User: The target is a type II toxin-antitoxin system RelE/ParE family toxin from the Terrabacteria group, possibly just one domain of it.

Target sequence: MNLKYKVTFSSEAEKNLRKIDRVTARRIFISLEELSNDPFNNPNTKKMKGKEGMIFRLRVGAYRIIYEVLNNELIIFVVRIGPRGDIYK

Starting nanobody, numbered sequentially along the chain: QVQLQESGGGLVQAGGSLRLSCAASGSTSIFFLAGWYRQAPGKEREFVAAIWLFGITVYADSVKGRFTISRDNAKNTVYLQMNSLKPEDTAVYYCAVDGLRDPDGEYWGQGTQVTVSS

Model: Every structure and effect here comes from a computed prediction, with nothing measured in a lab.

User: What happens on changing the binder's isoleucine 56 to tryptophan and aspartate 98 to asparagine?

Model: Predicted affinity is much lower. In CDR2, Ile56 rests against the target's Phe9 and Glu14, while the bulkier tryptophan leaves Phe9 and lies against Glu14, Leu17 and Arg18. In CDR3, neutral Asn98 gives up the aspartate's salt bridges to target Arg22 and Arg26. Backbone hydrogen bonds from binder Thr57 and Gly99 also disappear. Either change could be responsible, and the starting sequence remains the working design.

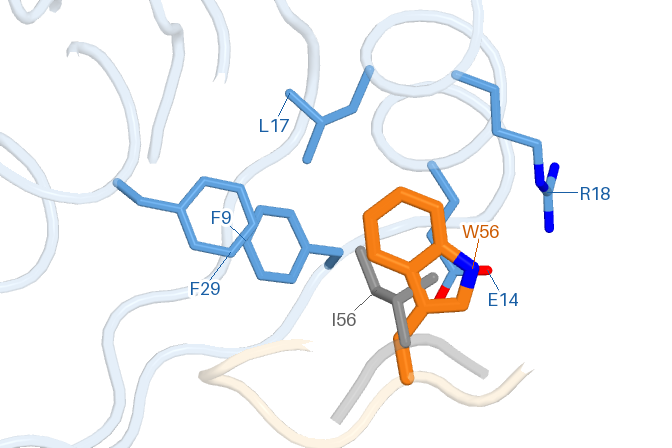
Isoleucine 56 to tryptophan, with the old side chain gray, the new one orange, and target Phe9, Glu14, Leu17, Arg18 and Phe29 blue. Dashes in these pictures mark polar contacts in a single prediction; some don't hold up in repeat predictions, and the text doesn't count them.

User: How about threonine 57 to asparagine with leucine 100 to tyrosine?

Model: This mutant has far weaker predicted binding and no reliable placement on the target. In the working design, Thr57 makes a backbone hydrogen bond to target Arg18. Leu100 makes one to Arg26 and nestles against the helix carrying Phe29, Ile30 and Glu33. A tyrosine may not fit there, but that is only an inference.

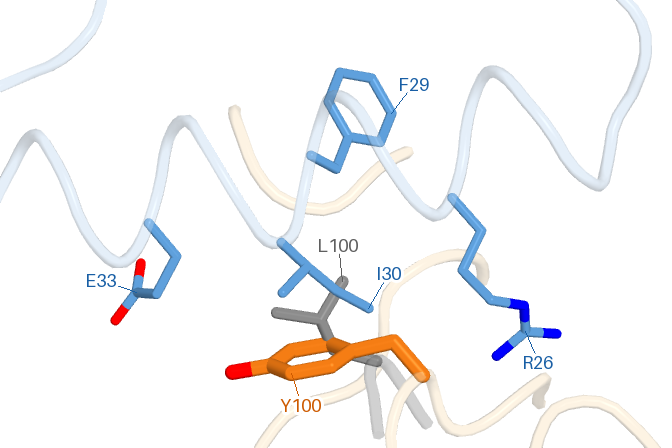
Leucine 100 to tyrosine, with target Arg26, Phe29, Ile30 and Glu33.

User: And leucine 33 to glutamate with isoleucine 56 to tyrosine?

Model: Predicted affinity falls sharply, again without a trustworthy bound structure. Leu33, in CDR1, only grazes target Arg22, and an acid near that arginine does not rescue the pair. Like tryptophan, tyrosine may be too large for the spot beside target Phe9 and Glu14.

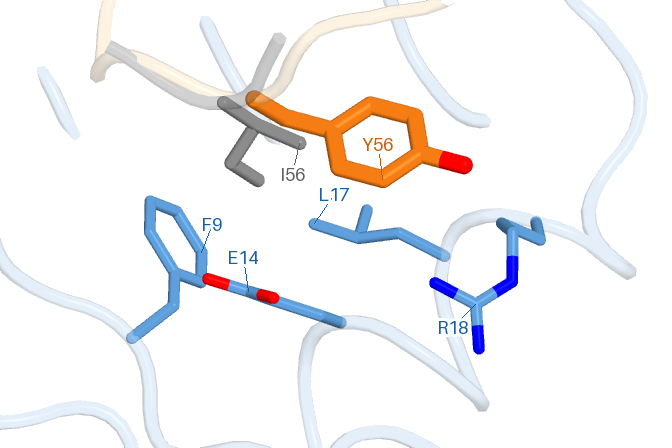
Isoleucine 56 to tyrosine, with target Phe9, Glu14, Leu17 and Arg18.

User: What about isoleucine 56 to glutamate and aspartate 102 to leucine?

Model: Binding is predicted to be much weaker, and the mutant cannot be placed with confidence. Asp102 has only a glancing contact with target Arg26. Glu56 would bring a negative charge next to the target's greasy Phe9 and acidic Glu14, a plausible mismatch.

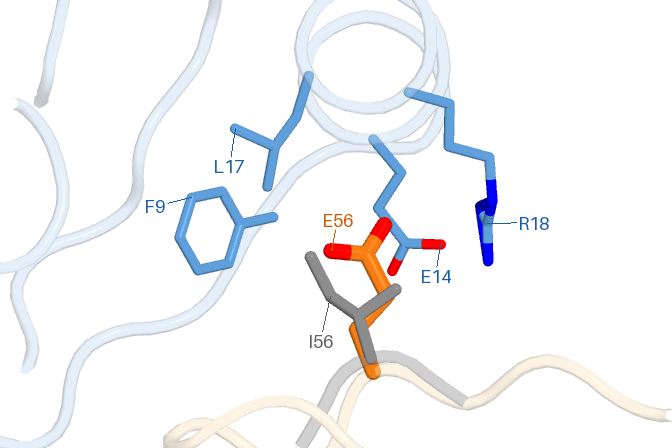
Isoleucine 56 to glutamate, overlaid on the earlier design's pose, with target Phe9, Glu14, Leu17 and Arg18.

User: Suppose leucine 53 goes to isoleucine and valine 58 to proline?

Model: Predicted affinity is far lower. Leu53 touches target Phe29 and Glu33, but isoleucine, which branches closer to the backbone, keeps only Phe29. Position 58 brushes target Arg18 either way, yet neighbouring Thr57 loses its hydrogen bond to that arginine, perhaps because proline constrains the backbone.

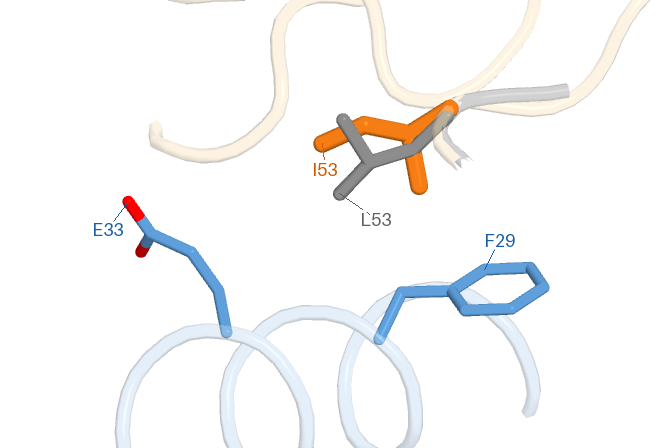
Leucine 53 to isoleucine, with target Phe29 and Glu33.

User: What do tryptophan 52 to tyrosine and aspartate 98 to tryptophan do?

Model: Predicted binding is stronger, and this mutant becomes the working design. Tyr52 keeps the contact with target Phe29 and adds Leu17. Trp98 trades the salt bridges for packing against Arg22, whose long chain and flat charged end can suit an aromatic ring. Binder Leu33, Ile56 and Val58 also settle against target Arg22, Leu17 and Arg18, respectively. Neither change can be credited alone, but the aspartate's salt bridges are evidently dispensable in this combination.

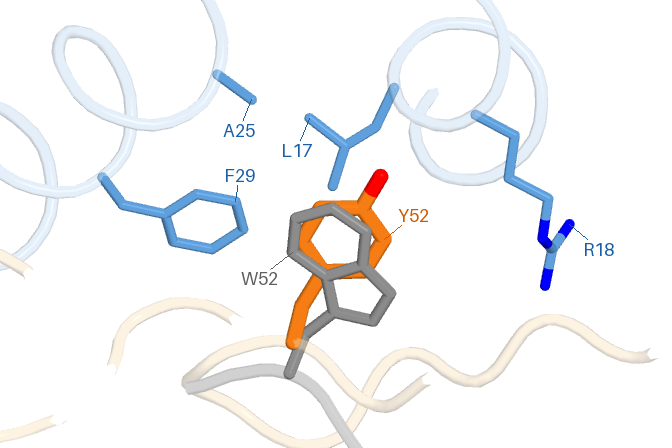
Tryptophan 52 to tyrosine, with target Leu17, Arg18, Ala25 and Phe29.

User: From there, what about phenylalanine 32 to tyrosine and arginine 101 to leucine?

Model: The result is much lower predicted affinity, so the working design stays. Phe32, in CDR1, lies along target Arg22, Ala25, Arg26 and Phe29, and the more polar tyrosine loses Ala25. Arg101 forms salt bridges with target Glu33 and Glu34, which uncharged leucine cannot replace.

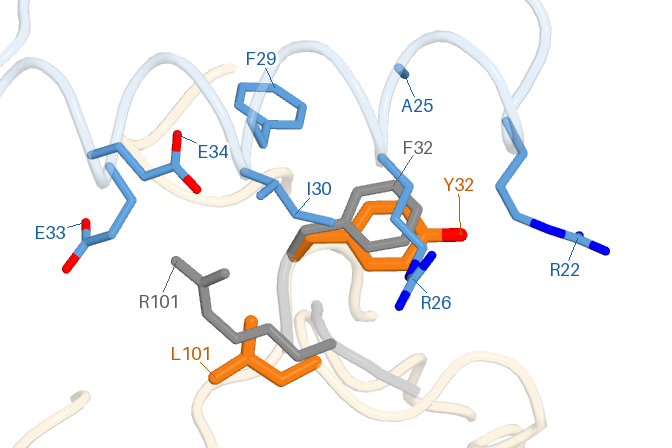
Phenylalanine 32 to tyrosine and arginine 101 to leucine, with target Arg22, Ala25, Arg26, Phe29, Ile30, Glu33 and Glu34.

User: And leucine 53 to glycine with phenylalanine 54 to tryptophan?

Model: Predicted binding weakens greatly. Trp54 still covers the target's hydrophobic patch of Val7, Phe9, Phe29 and Leu32, and also reaches Glu33. Glycine, however, has no side chain to press against Phe29, and binder Arg101 loses its bridge to Glu34. Lost packing and a looser loop could outweigh anything the larger ring offers.

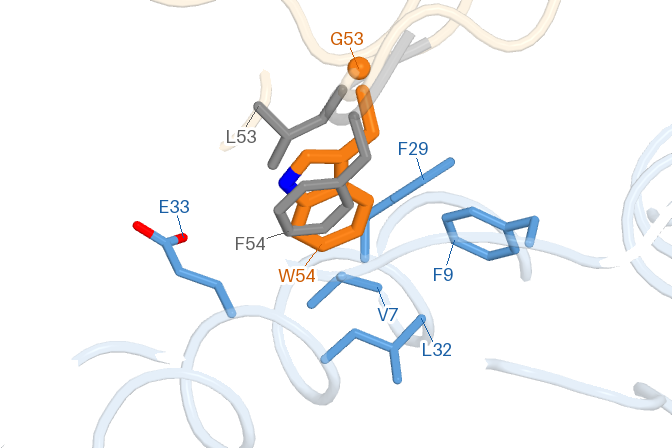
Phenylalanine 54 to tryptophan and leucine 53 to glycine, with target Val7, Phe9, Phe29, Leu32 and Glu33.

User: How do phenylalanine 32 to methionine and proline 103 to leucine fare?

Model: Far worse for predicted affinity. Met32 holds on to target Arg26 and Phe29 but lets go of Arg22 and Ala25, suggesting that a flexible chain covers this helix less well than a ring. Pro103 sits against Arg26, while leucine hardly reaches it.

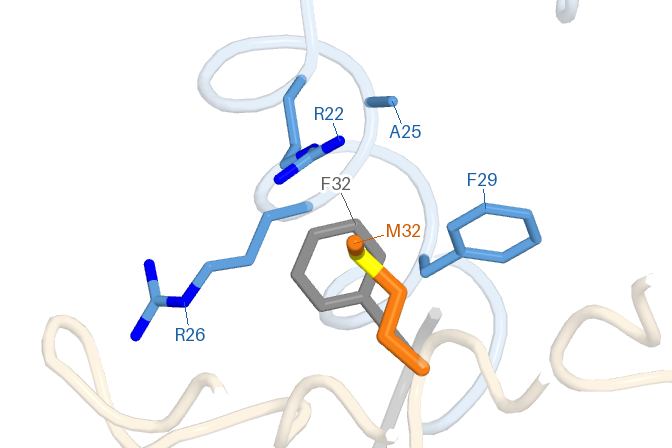
Phenylalanine 32 to methionine, with target Arg22, Ala25, Arg26 and Phe29.

User: What about threonine 57 to glutamate and arginine 101 to methionine?

Model: Predicted affinity is lower. Glu57 preserves the backbone hydrogen bond to target Arg18. Met101 merely skims Arg26 and Ile30 and cannot pair with Glu33 and Glu34, which is the likelier cost.

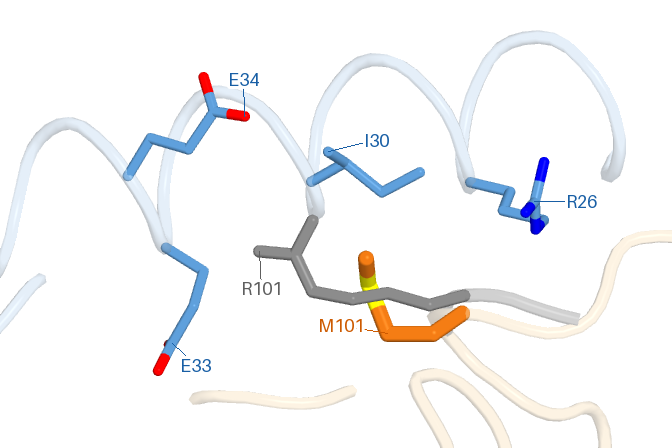
Arginine 101 to methionine, with target Arg26, Ile30, Glu33 and Glu34.

User: And tyrosine 52 to asparagine with leucine 53 to lysine?

Model: Expected binding is much weaker, with no dependable model of the complex. Both original residues lean on target Phe29, and Tyr52 also meets Leu17. A small polar group and a charged chain probably make poor partners for that oily surface.

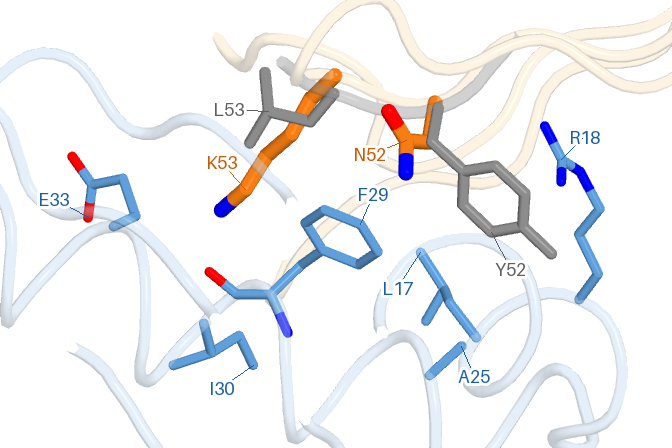
Tyrosine 52 to asparagine and leucine 53 to lysine, overlaid on the earlier design's pose, with target Leu17, Arg18, Ala25, Phe29, Ile30 and Glu33.

User: What follows from leucine 33 to tyrosine and aspartate 102 to proline?

Model: Predicted affinity goes down. Tyr33 meets target Arg22 as leucine does, and Pro102 stays at the fringe. Binder Tyr37 and Asp104 gain hydrogen bonds, but Tyr52 comes away from target Leu17 and Pro103 from Arg26. This mixed picture does not clearly explain the drop.

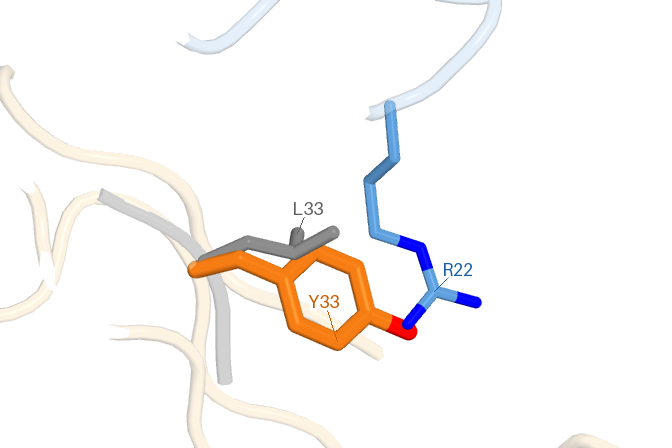
Leucine 33 to tyrosine, with target Arg22.

User: How about leucine 53 to arginine and arginine 101 to lysine?

Model: This mutant is predicted to bind more weakly. Arg53 gains a salt bridge to target Glu33, but gives up packing on Phe29 and approaches the like-charged Lys4. Lys101 keeps a positive charge yet bridges to neither glutamate, so arginine's reach and broad tip may matter too.

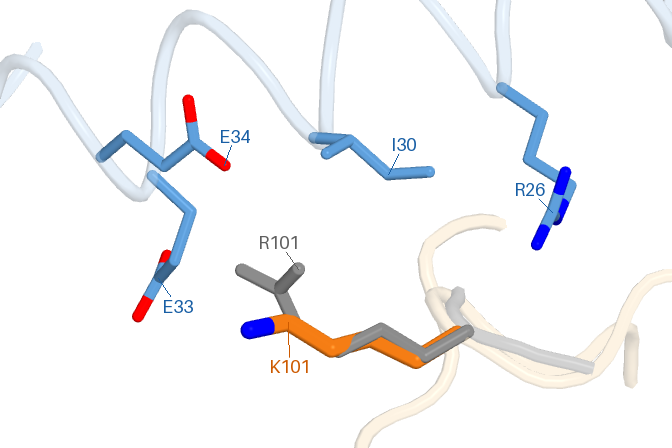
Arginine 101 to lysine, with target Arg26, Ile30, Glu33 and Glu34.

User: What about phenylalanine 32 to tryptophan and glycine 99 to leucine?

Model: Predicted affinity is higher, and both changes enter the working design. Trp32 spans the same target residues, Arg22, Ala25, Arg26 and Phe29, with a broader ring. Leu99, like glycine, scarcely touches Arg26. Binder Leu53 regains Glu33, while Ile56 loses Leu17. Fuller coverage of the helix is a reasonable guess, though leucine might also steady CDR3.

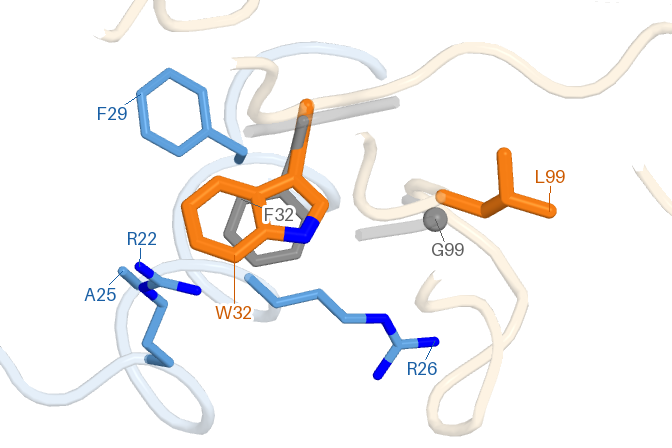
Phenylalanine 32 to tryptophan and glycine 99 to leucine, with target Arg22, Ala25, Arg26 and Phe29.

User: And isoleucine 56 to valine with valine 58 to threonine?

Model: Predicted binding strengthens, so this pair is carried forward. Val56 keeps target Phe9 and Glu14 and picks up Leu17, perhaps because a smaller side chain lets the loop sit closer. Thr58 rests on Arg18 as valine does, with a hydroxyl that may better suit that polar neighbour.

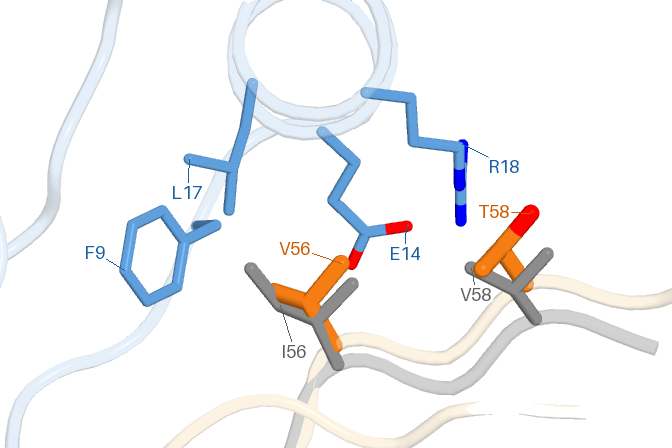
Isoleucine 56 to valine and valine 58 to threonine, with target Phe9, Glu14, Leu17 and Arg18.

User: What happens with threonine 57 to serine and proline 103 to tryptophan?

Model: Predicted affinity is lower, and neither change is kept. Ser57 retains the backbone hydrogen bond to target Arg18. Trp103, despite its size, loses proline's snug contact with Arg26, and may leave the loop less rigid.

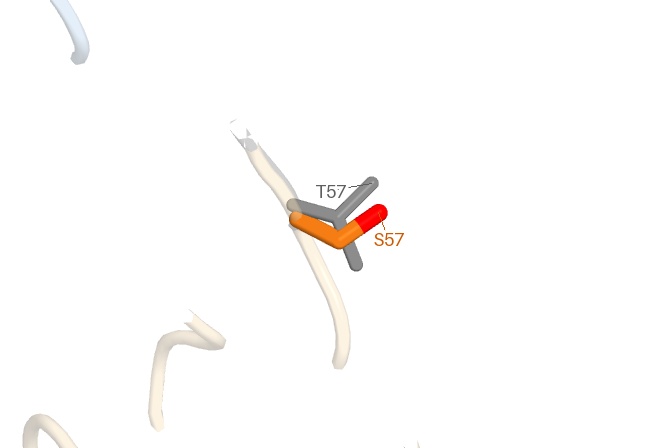
Threonine 57 to serine, with no target residue near enough to be drawn.

User: Which design is best overall, and what does this target want?

Model: The best carries Trp32, Tyr52, Val56, Thr58, Trp98 and Leu99. Its predicted binding is far stronger than the starting nanobody's, and its interface is modelled with confidence.

Final sequence: QVQLQESGGGLVQAGGSLRLSCAASGSTSIFWLAGWYRQAPGKEREFVAAIYLFGVTTYADSVKGRFTISRDNAKNTVYLQMNSLKPEDTAVYYCAVWLLRDPDGEYWGQGTQVTVSS

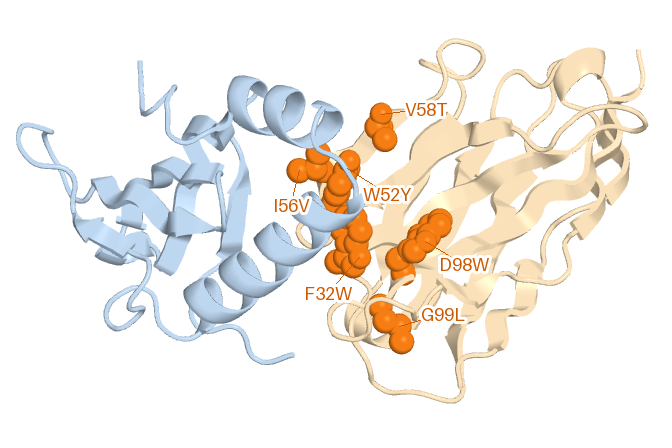
The whole final complex, with the target pale blue, the binder pale orange and side chains that differ from the start as orange spheres.

Because the changes come in pairs, each position's preference is an inference. The predictions favor hydrophobic coverage around target Phe29, from binder Trp32, Tyr52, Leu53 and Leu100, with Phe54 extending onto Val7, Phe9 and Leu32. They favor a small branched hydrophobic residue at binder position 56, beside target Phe9 and Leu17.

Around that core, they favor binder Arg101 pairing with target Glu33 and Glu34, Trp98 lying against Arg22, and Pro103 against Arg26. Binder Thr57 and Leu100 add backbone hydrogen bonds to target Arg18 and Arg26.

On the binder, the predictions argue against bulky or acidic residues at 56, methionine or tyrosine at 32, a small polar residue at 52, proline at 58, and replacing Leu53, Thr57, Arg101 or Pro103.